# Mutating a nanobody against Leptospira cytochrome c

The target is a cytochrome c from Leptospira, or possibly one domain of it. The site is a patch of helices and loops where aromatic and aliphatic side chains lie among polar ones.

Target sequence: MIETQKEKRFRFLFVFFLLSASSILQNCSLAEDAELKKGREIFEKYCVLCHGSEGLGNGKLANGKNVRPANLQISRLTDEQKYQIITKGGQAVGRSSFMPPWGLEFSQSDLKSLVLYINTLKKQ

Starting nanobody: EVQLVESGGGLVQAGGSLGLSCSASGLIIILHSMGWYRQAPGKQREFVARIGITGNLKYADTVKGRFTISRDNAKNTVYLQMNSLKPEDTAVYYCSSVVTEDSNYWGQGTLVTVSS

In silico complex, binder last:
């Protein structure tokens, strides 16, 4: 059985392509994991007080008369709408003033990571 | 309704110290970026100090090392400790709470006069 130069080149090119594709997918997964970790860190430290650890709107401050945090698990908002509410605060978008403008506390990329993490809380 | 009520202003000699308080109602200060601004006669209101929701602190360059912002969550109160006061610190001091990127709630202000 004799392998031609064409078959060797095709095999090497195919293997190299598969290896390159695998590296790209692994790098994307590692970047997503790092982004989700950042979003989770922000959520757990600053958002849980109101929204609860599972995003149900049942955090320790939710028992106040004027504090009614959204249930993030059933949110119908787009990613951009979530980002705008988090960045600008609730009052700027016609919602509660108890949701502060986090754009003054965190960078754009941090808040996008937070939105990515919040999306993992959706049950639908 | 949000209300911010400043107190503690008065007359003090240069080199002295004065503590300001800001009592908040209608909001929970730990959920807001809280700050102090001041306005001297004939001048624009200027930033003095801020304590962010995360606890991060920011000061105007003119007050760094002399002023300290803090908060007491149990009393829903923000403080500004002012040390080594100078005549140029004379102003009406306003408590603020961030509402949007472009707007704040404001108190009525408390006058601080620093005499030489």
């Amino acid at each position: 059985m004799i392998e031609t130069q064409k078959e060797k080149r095709f095999r090497f090119l195919f293997v190299f392509f598969l290896l390159s594709a695998s590296s790209i997918l692994q790098n994307c997964s590692l970047a997503e994991d790092a982004e989700l970790k950042k979003g989770r860190e922000i959520f757990e430290k600053y958002c849980v007080l109101c929204h609860g650890s599972e995003g149900l709107g049942n955090g320790k401050l939710a028992n106040g008369k004027n504090v009614r945090p959204a249930n993030l698990q059933i949110s119908r908002l787009t990613d951009e709408q979530k980002y705008q509410i988090i960045t600008k605060g609730g009052q700027a978008v016609g919602r509660s003033s108890f949701m502060p403008p986090w754009g003054l506390e965190f960078s754009q990329s941090d808040l996008k990571s937070l939105v990515l993490y919040i999306n993992t809380l959706k049950k639908q | 309704e949000v209300q911010l009520v400043e107190s503690g202003g008065g007359l003090v000699q240069a080199g002295g110290s004065l503590g300001l308080s800001c009592s908040a109602s209608g909001l929970i200060i730990i959920l807001h970026s809280m700050g102090w601004y001041r306005q001297a006669p004939g001048k624009q209101r200027e930033f003095v100090a801020r304590i962010g929701i995360t606890g991060n602190l920011k000061y105007a360059d003119t007050v760094k090392g002399r002023f300290t912002i803090s908060r007491d969550n149990a009393k829903n109160t923000v403080y500004l400790q002012m040390n080594s006061l100078k005549p140029e610190d004379t102003a009406v001091y306003y408590c603020s709470s961030v509402v949007t990127e472009d707007s704040n709630y404001w108190g009525q202000g408390t006058l601080v006069t620093v005499s030489s």

All structures and outcomes here come from comparing computer predictions of the interface, and none is measured. Residues are numbered sequentially along each chain, without an antibody numbering scheme.

The starting nanobody uses all three binding loops. In CDR1, Ile28 rests on target Phe98, and Leu31 on target Cys50 and Leu61. In CDR2, Ile53 and Thr54 cover a largely aromatic patch and hydrogen-bond to target Glu105. CDR3 lies along target Gln91, Ala92, Pro101 and Leu104. Each mutant is made from the best design so far and compared with it.

## E101T

E101T leaves predicted affinity about the same. This CDR3 glutamate only grazes target Thr87, Pro101 and Gly103, and threonine is just as peripheral, so little contact is lost or gained. The mutation is not kept.

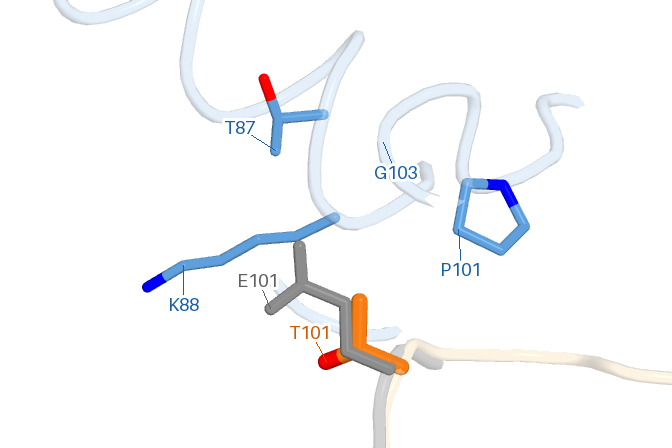
E101T near target Thr87, Lys88, Pro101 and Gly103, with the old side chain gray, the new one orange and target residues blue. These views use one predicted model apiece and draw its polar contacts as dashes; the text counts only contacts that most of the models share.

## I53Y, T54N, V99Y and Y105H

This mutant is expected to be a weaker binder and is dropped. Beforehand, binder Ile53 fits against target Pro100, Trp102 and Glu105, Thr54 meets target Tyr46 and Phe106, and Val99 and Tyr105 engage target Gln91. Changing them together may disturb both loops, but the mutant cannot be placed reliably enough to tell.

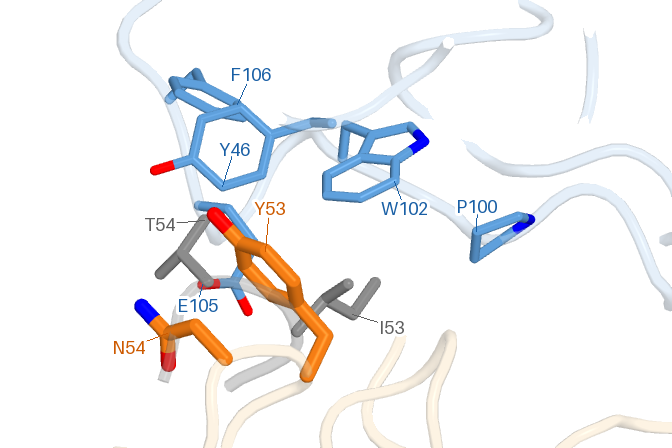
I53Y and T54N with target Tyr46, Pro100, Trp102, Glu105 and Phe106.

## G26R and S33H

Computed binding holds level with G26R and S33H, and neither is kept. In CDR1, Arg26 finds no lasting partner, while His33 packs against target Pro101, Leu104 and Glu105, hydrogen-bonding to the proline's backbone and to the glutamate. Binder Ile53 loses its packing on that glutamate, which may offset the gain.

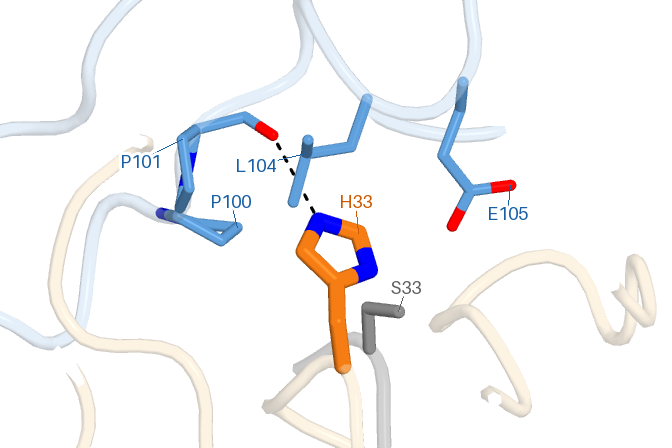
S33H with target Pro100, Pro101, Leu104 and Glu105.

## H32L and E101W

Predicted affinity falls with H32L and E101W, so both are discarded. Binder His32 only brushes target Ser97 beforehand, and Glu101 is similarly marginal. The hydrophobic replacements give no dependable binding geometry, and those light contacts do not explain the loss.

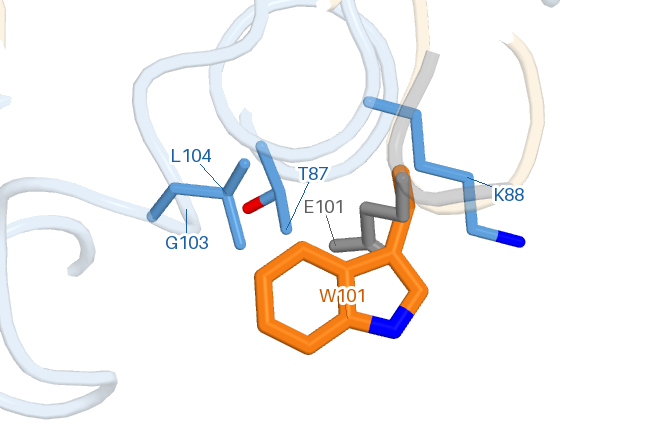
E101W with target Thr87, Lys88, Gly103 and Leu104.

## I28F and G52S

I28F with G52S comes out ahead in the prediction and becomes the best design so far. Where binder Ile28 packs only on target Phe98, the broader phenylalanine also reaches target Leu61 and Val67. In CDR2, Ser52 adds a hydroxyl and gains a hydrogen bond to target Glu105. Either mutation could account for the improvement. Meanwhile, binder Thr100 gains packing on target Gln91, and Val98 eases off target Leu104.

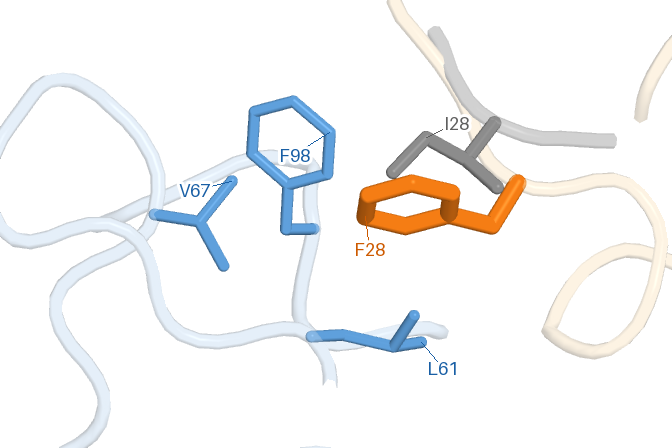
I28F with target Leu61, Val67 and Phe98.

## I53V and T100L

Computed binding goes down sharply with I53V and T100L, and the pair is rejected. Binder Ile53 nestles among target Tyr46, Pro100, Trp102 and Glu105, while Thr100 lies on target Gln91 and Ala92. Valine may underfill the first spot or leucine crowd the second, but the mutant's placement is too uncertain to say.

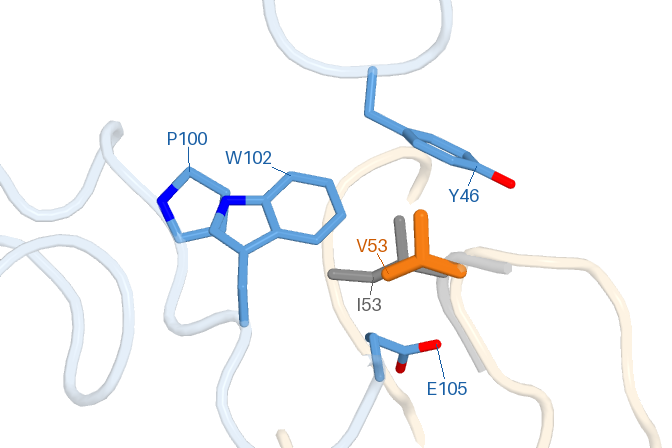
I53V with target Tyr46, Pro100, Trp102 and Glu105.

## F28V, S52L, T100D and Y105P

This mutant comes out far behind in the prediction and is set aside. It removes the ring covering target Leu61, Val67 and Phe98, along with the side chains that hydrogen-bond to target Glu105 and Gln91. It also adds a charge at the position facing target Ala92. No trustworthy complex emerges, and the blame cannot be divided.

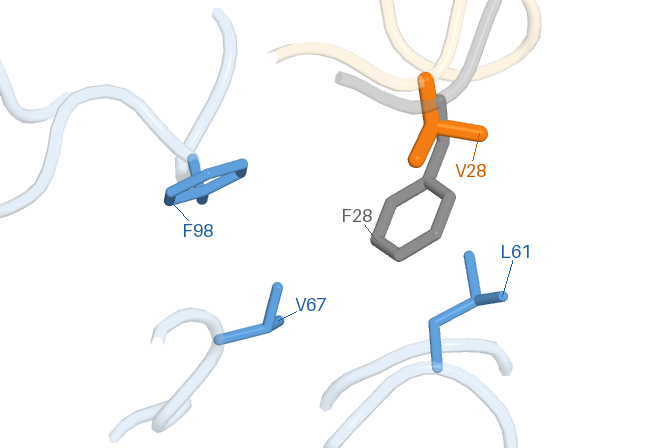
F28V with target Leu61, Val67 and Phe98.

## V99N

V99N alone makes predicted affinity fall steeply, so valine stays. In CDR3, Val99 leans on target Gln91, whereas the asparagine mutant has no well-defined docking. The two side chains are similar in size, which suggests that the position needs nonpolar carbon where asparagine offers a polar amide.

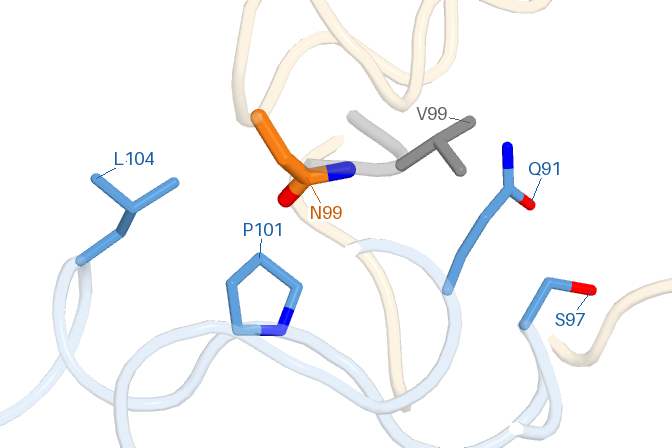
V99N overlaid on the earlier design's pose, with target Gln91, Ser97, Pro101 and Leu104.

## F28I and T100I

The mutant carrying F28I and T100I is expected to be a weaker binder and is not kept. Binder Ile100 meets target Gln91 and Ala92 just as threonine does, but Ile28 no longer reaches target Val67, and Ile30 leaves target Leu49. This lost packing may outweigh gains elsewhere in CDR1, including hydrogen bonds to target Ser97.

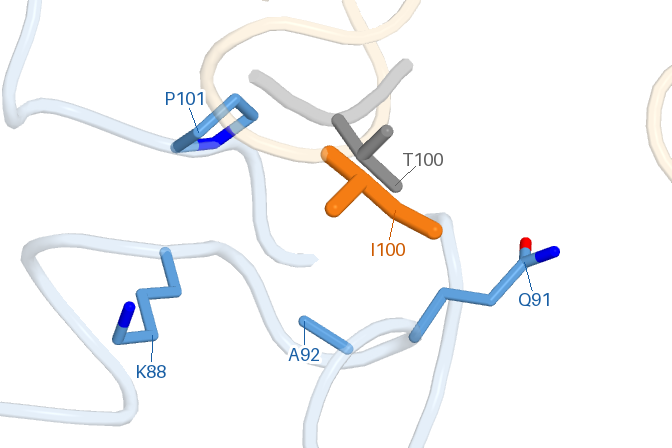
T100I with target Lys88, Gln91, Ala92 and Pro101.

## T100D and Y105H

With T100D and Y105H, computed binding goes down, and both are dropped. Binder Asp100 gives up threonine's packing on target Gln91 and Ala92 for glancing contacts, with no salt bridge to nearby target Lys88. The shorter His105 loses tyrosine's hydrogen bond to target Gln91. A looser hold on that glutamine is a plausible cause.

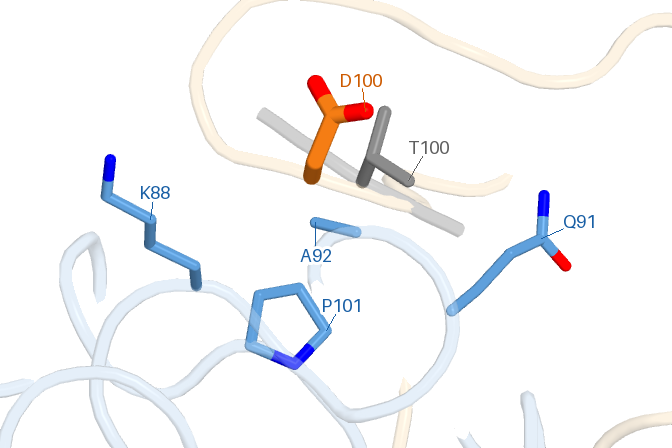
T100D with target Lys88, Gln91, Ala92 and Pro101.

## F28H

Predicted affinity rises with F28H, which is carried forward. Histidine keeps the packing on target Leu61 but not on target Val67 or Phe98, so its own contacts do not explain the result. The benefit may be indirect: binder Leu31 now meets target Leu49, and Tyr105 gains a hydrogen bond to target Ser97.

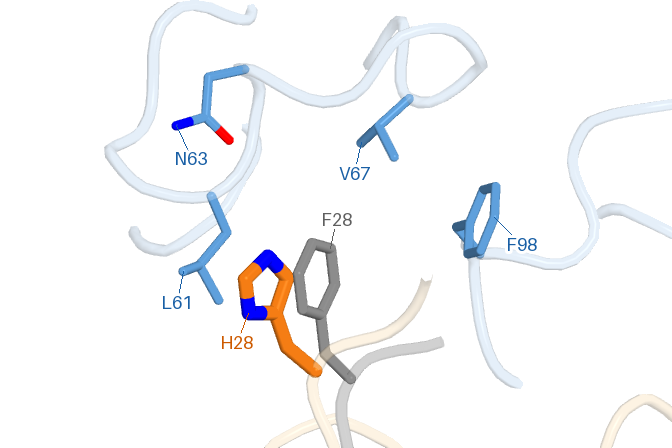
F28H with target Leu61, Asn63, Val67 and Phe98.

## H28I and V99R

H28I with V99R is expected to give a much weaker binder and is rejected. The mutations remove the ring resting on target Leu61 and replace the valine against target Gln91 with a bulky, charged residue. Either could hurt, but the predicted complex is too uncertain to reveal new contacts.

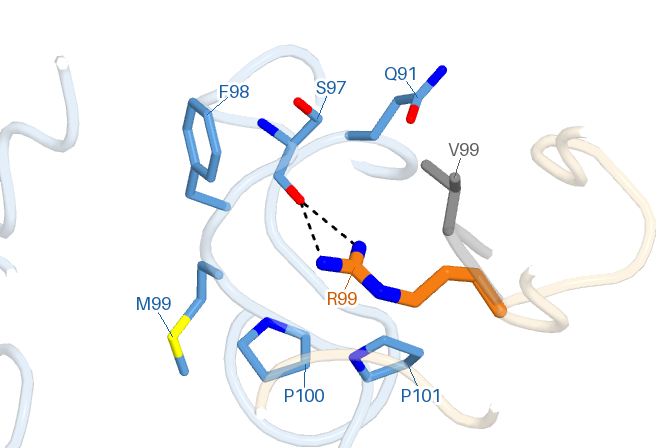
V99R with target Gln91, Ser97, Phe98, Met99, Pro100 and Pro101.

## H28F, V98P, V99K and E101L

Computed binding goes up, making this mutant the best design so far. Where binder Glu101 only skims target Leu104, Leu101 packs against target Thr87, Lys88, Gly103 and Leu104. Binder Pro98 settles on target Leu104 too and may stiffen CDR3. Lys99 preserves the binder's contact with target Gln91, plausibly through its hydrocarbon stem.

In CDR1, Phe28 regains target Val67 and Phe98, Gly26 and His32 hydrogen-bond to target Ser97, and Leu31 trades target Leu61 for Tyr46. Binder Ser52 and Thr54 lose hydrogen bonds to target Glu105. Better packing may compensate, though no single mutation can be credited.

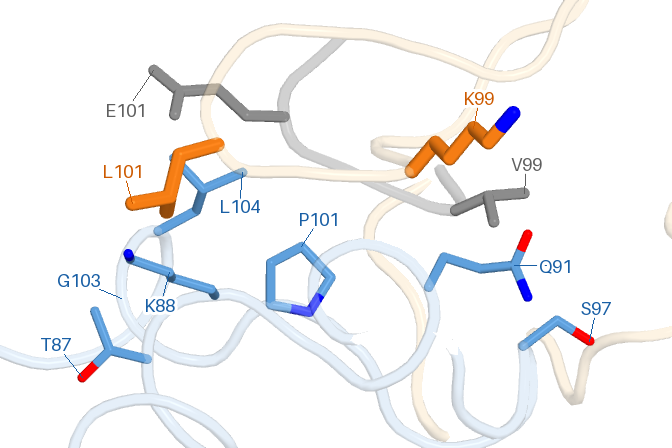
E101L and V99K with target Thr87, Lys88, Gln91, Gly103 and Leu104.

## N104Y

N104Y finishes roughly level in the prediction and is not retained. Neither residue at this CDR3 position keeps contact with the target, so the ring appears to have nothing to cover. Binder Tyr105 picks up a hydrogen bond to target Gln91 without evident benefit.

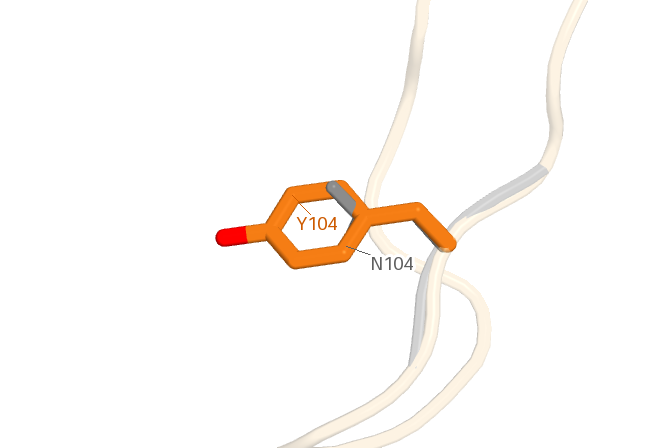
N104Y, with no target residue close enough to be drawn.

## I29V and S33A

Predicted affinity rises with I29V and S33A, and both are kept. Binder position 29 has no stable target contact before or after, and position 33 still just grazes target Glu105. Binder Tyr105 recovers its hydrogen bond to target Gln91, but that also happens with N104Y. The smaller side chains may help CDR1 settle, though the contacts leave the gain unexplained.

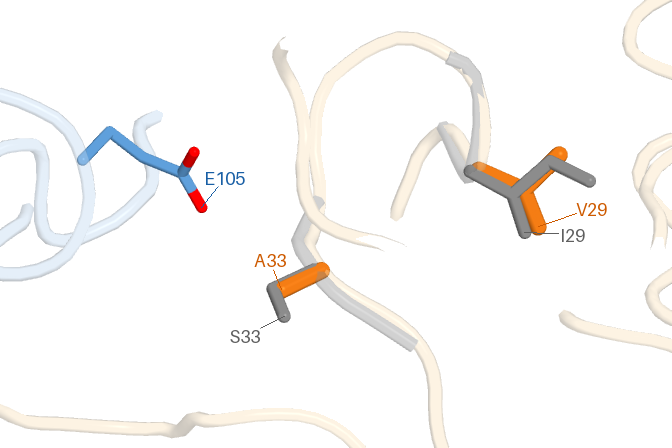
S33A and I29V with target Glu105.

## L31F and K99I

L31F with K99I comes out behind in the prediction and is discarded. Binder Phe31 keeps target Tyr46 and Leu49 but exchanges target Trp102 for Leu61, perhaps because a flat ring fits differently from leucine. Binder Ile99 still lies against target Gln91, while Tyr105 loses its hydrogen bond there. Either mutation could be responsible.

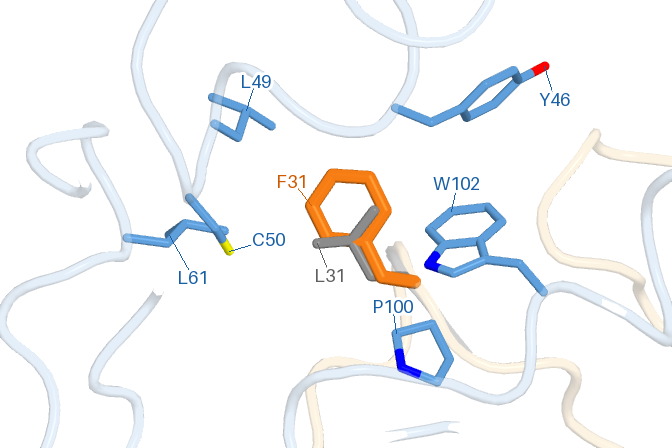
L31F with target Tyr46, Leu49, Cys50, Leu61, Pro100 and Trp102.

## F28I, H32S, P98E and K99Y

Computed binding goes down for this mutant, which is not carried forward. Binder Glu98 and Tyr99 maintain packing on target Leu104 and Gln91, respectively. The clearer losses are in CDR1: Ile28 falls short of target Val67, and little Ser32 loses histidine's hydrogen bond to the target Ser97 backbone and its packing on target Phe98 and Pro100. Binder Leu31 and Ile53 also leave target Tyr46. These losses may outweigh new contacts with target Leu61 and Glu105.

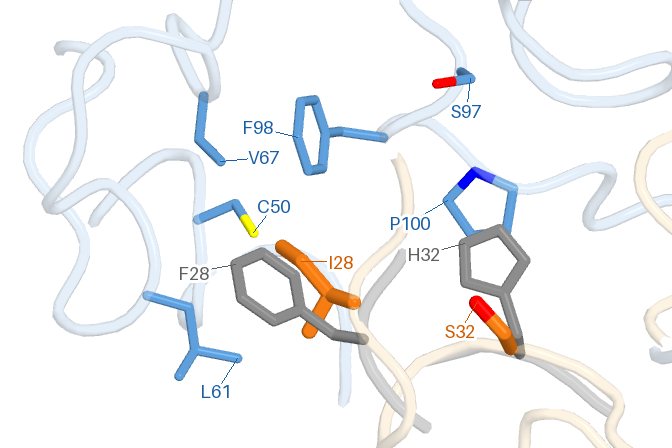
F28I and H32S with target Leu61, Val67, Ser97, Phe98 and Pro100.

## G26P and L27V

Predicted affinity falls with G26P and L27V, and neither is adopted. Binder Val27 gains packing on target Ser97, but the backbone hydrogen bond from Gly26 to that serine disappears. Proline restricts the backbone and lacks an amide hydrogen, so it may reshape CDR1. Binder Leu31 also loses target Tyr46, and Tyr105 its bond to target Gln91.

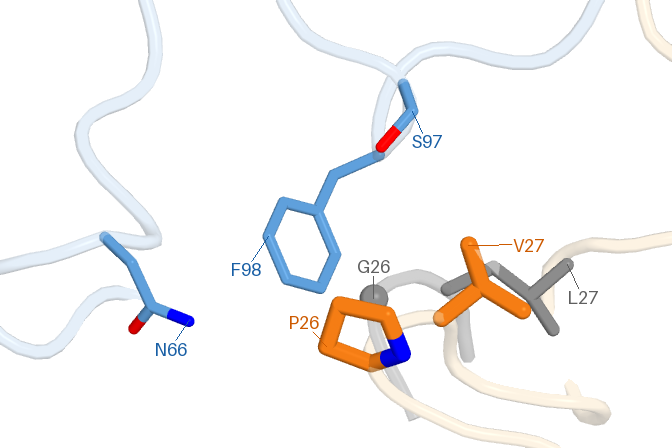
L27V and G26P with target Asn66, Ser97 and Phe98.

## The final design

The best design overall is the one reached with I29V and S33A. Relative to the start it carries I28F, I29V, S33A, G52S, V98P, V99K and E101L. It is expected to be a far stronger binder, and its interface is predicted with confidence.

Final sequence: EVQLVESGGGLVQAGGSLGLSCSASGLFVILHAMGWYRQAPGKQREFVARISITGNLKYADTVKGRFTISRDNAKNTVYLQMNSLKPEDTAVYYCSSPKTLDSNYWGQGTLVTVSS

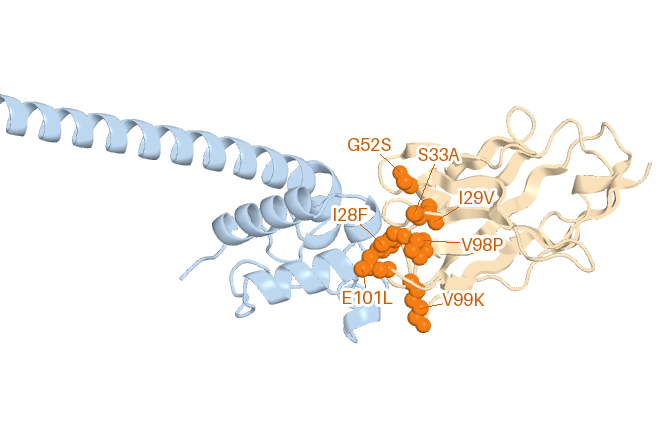
The whole final complex, with the target pale blue, the binder pale orange and side chains that differ from the start as orange spheres.

## What this target wants from a binder

In CDR1, the predictions favor a ring at position 28 against target Leu61. Histidine leads in the direct comparison, while phenylalanine also covers target Val67 and Phe98. Binder Ile30 and Leu31 supply aliphatic packing around target Leu49, and Gly26 and His32 hydrogen-bond to target Ser97. In CDR2, the favored residues are branched Ile53 and Thr54, on the aromatic patch of target Tyr46, Trp102 and Phe106.

In CDR3, the predictions favor nonpolar Pro98 and Leu101 around target Leu104, Thr100 on target Ala92, and both Tyr105 and a valine or lysine at 99 against target Gln91.

The clearest thing to avoid is asparagine at binder position 99. Shrinking 53, replacing His32 or Tyr105, returning to an aliphatic residue at 28, and placing proline at 26, arginine at 99 or aspartate at 100 all accompany lower predicted affinity. Those warnings are less certain, because each change appears only alongside other mutations.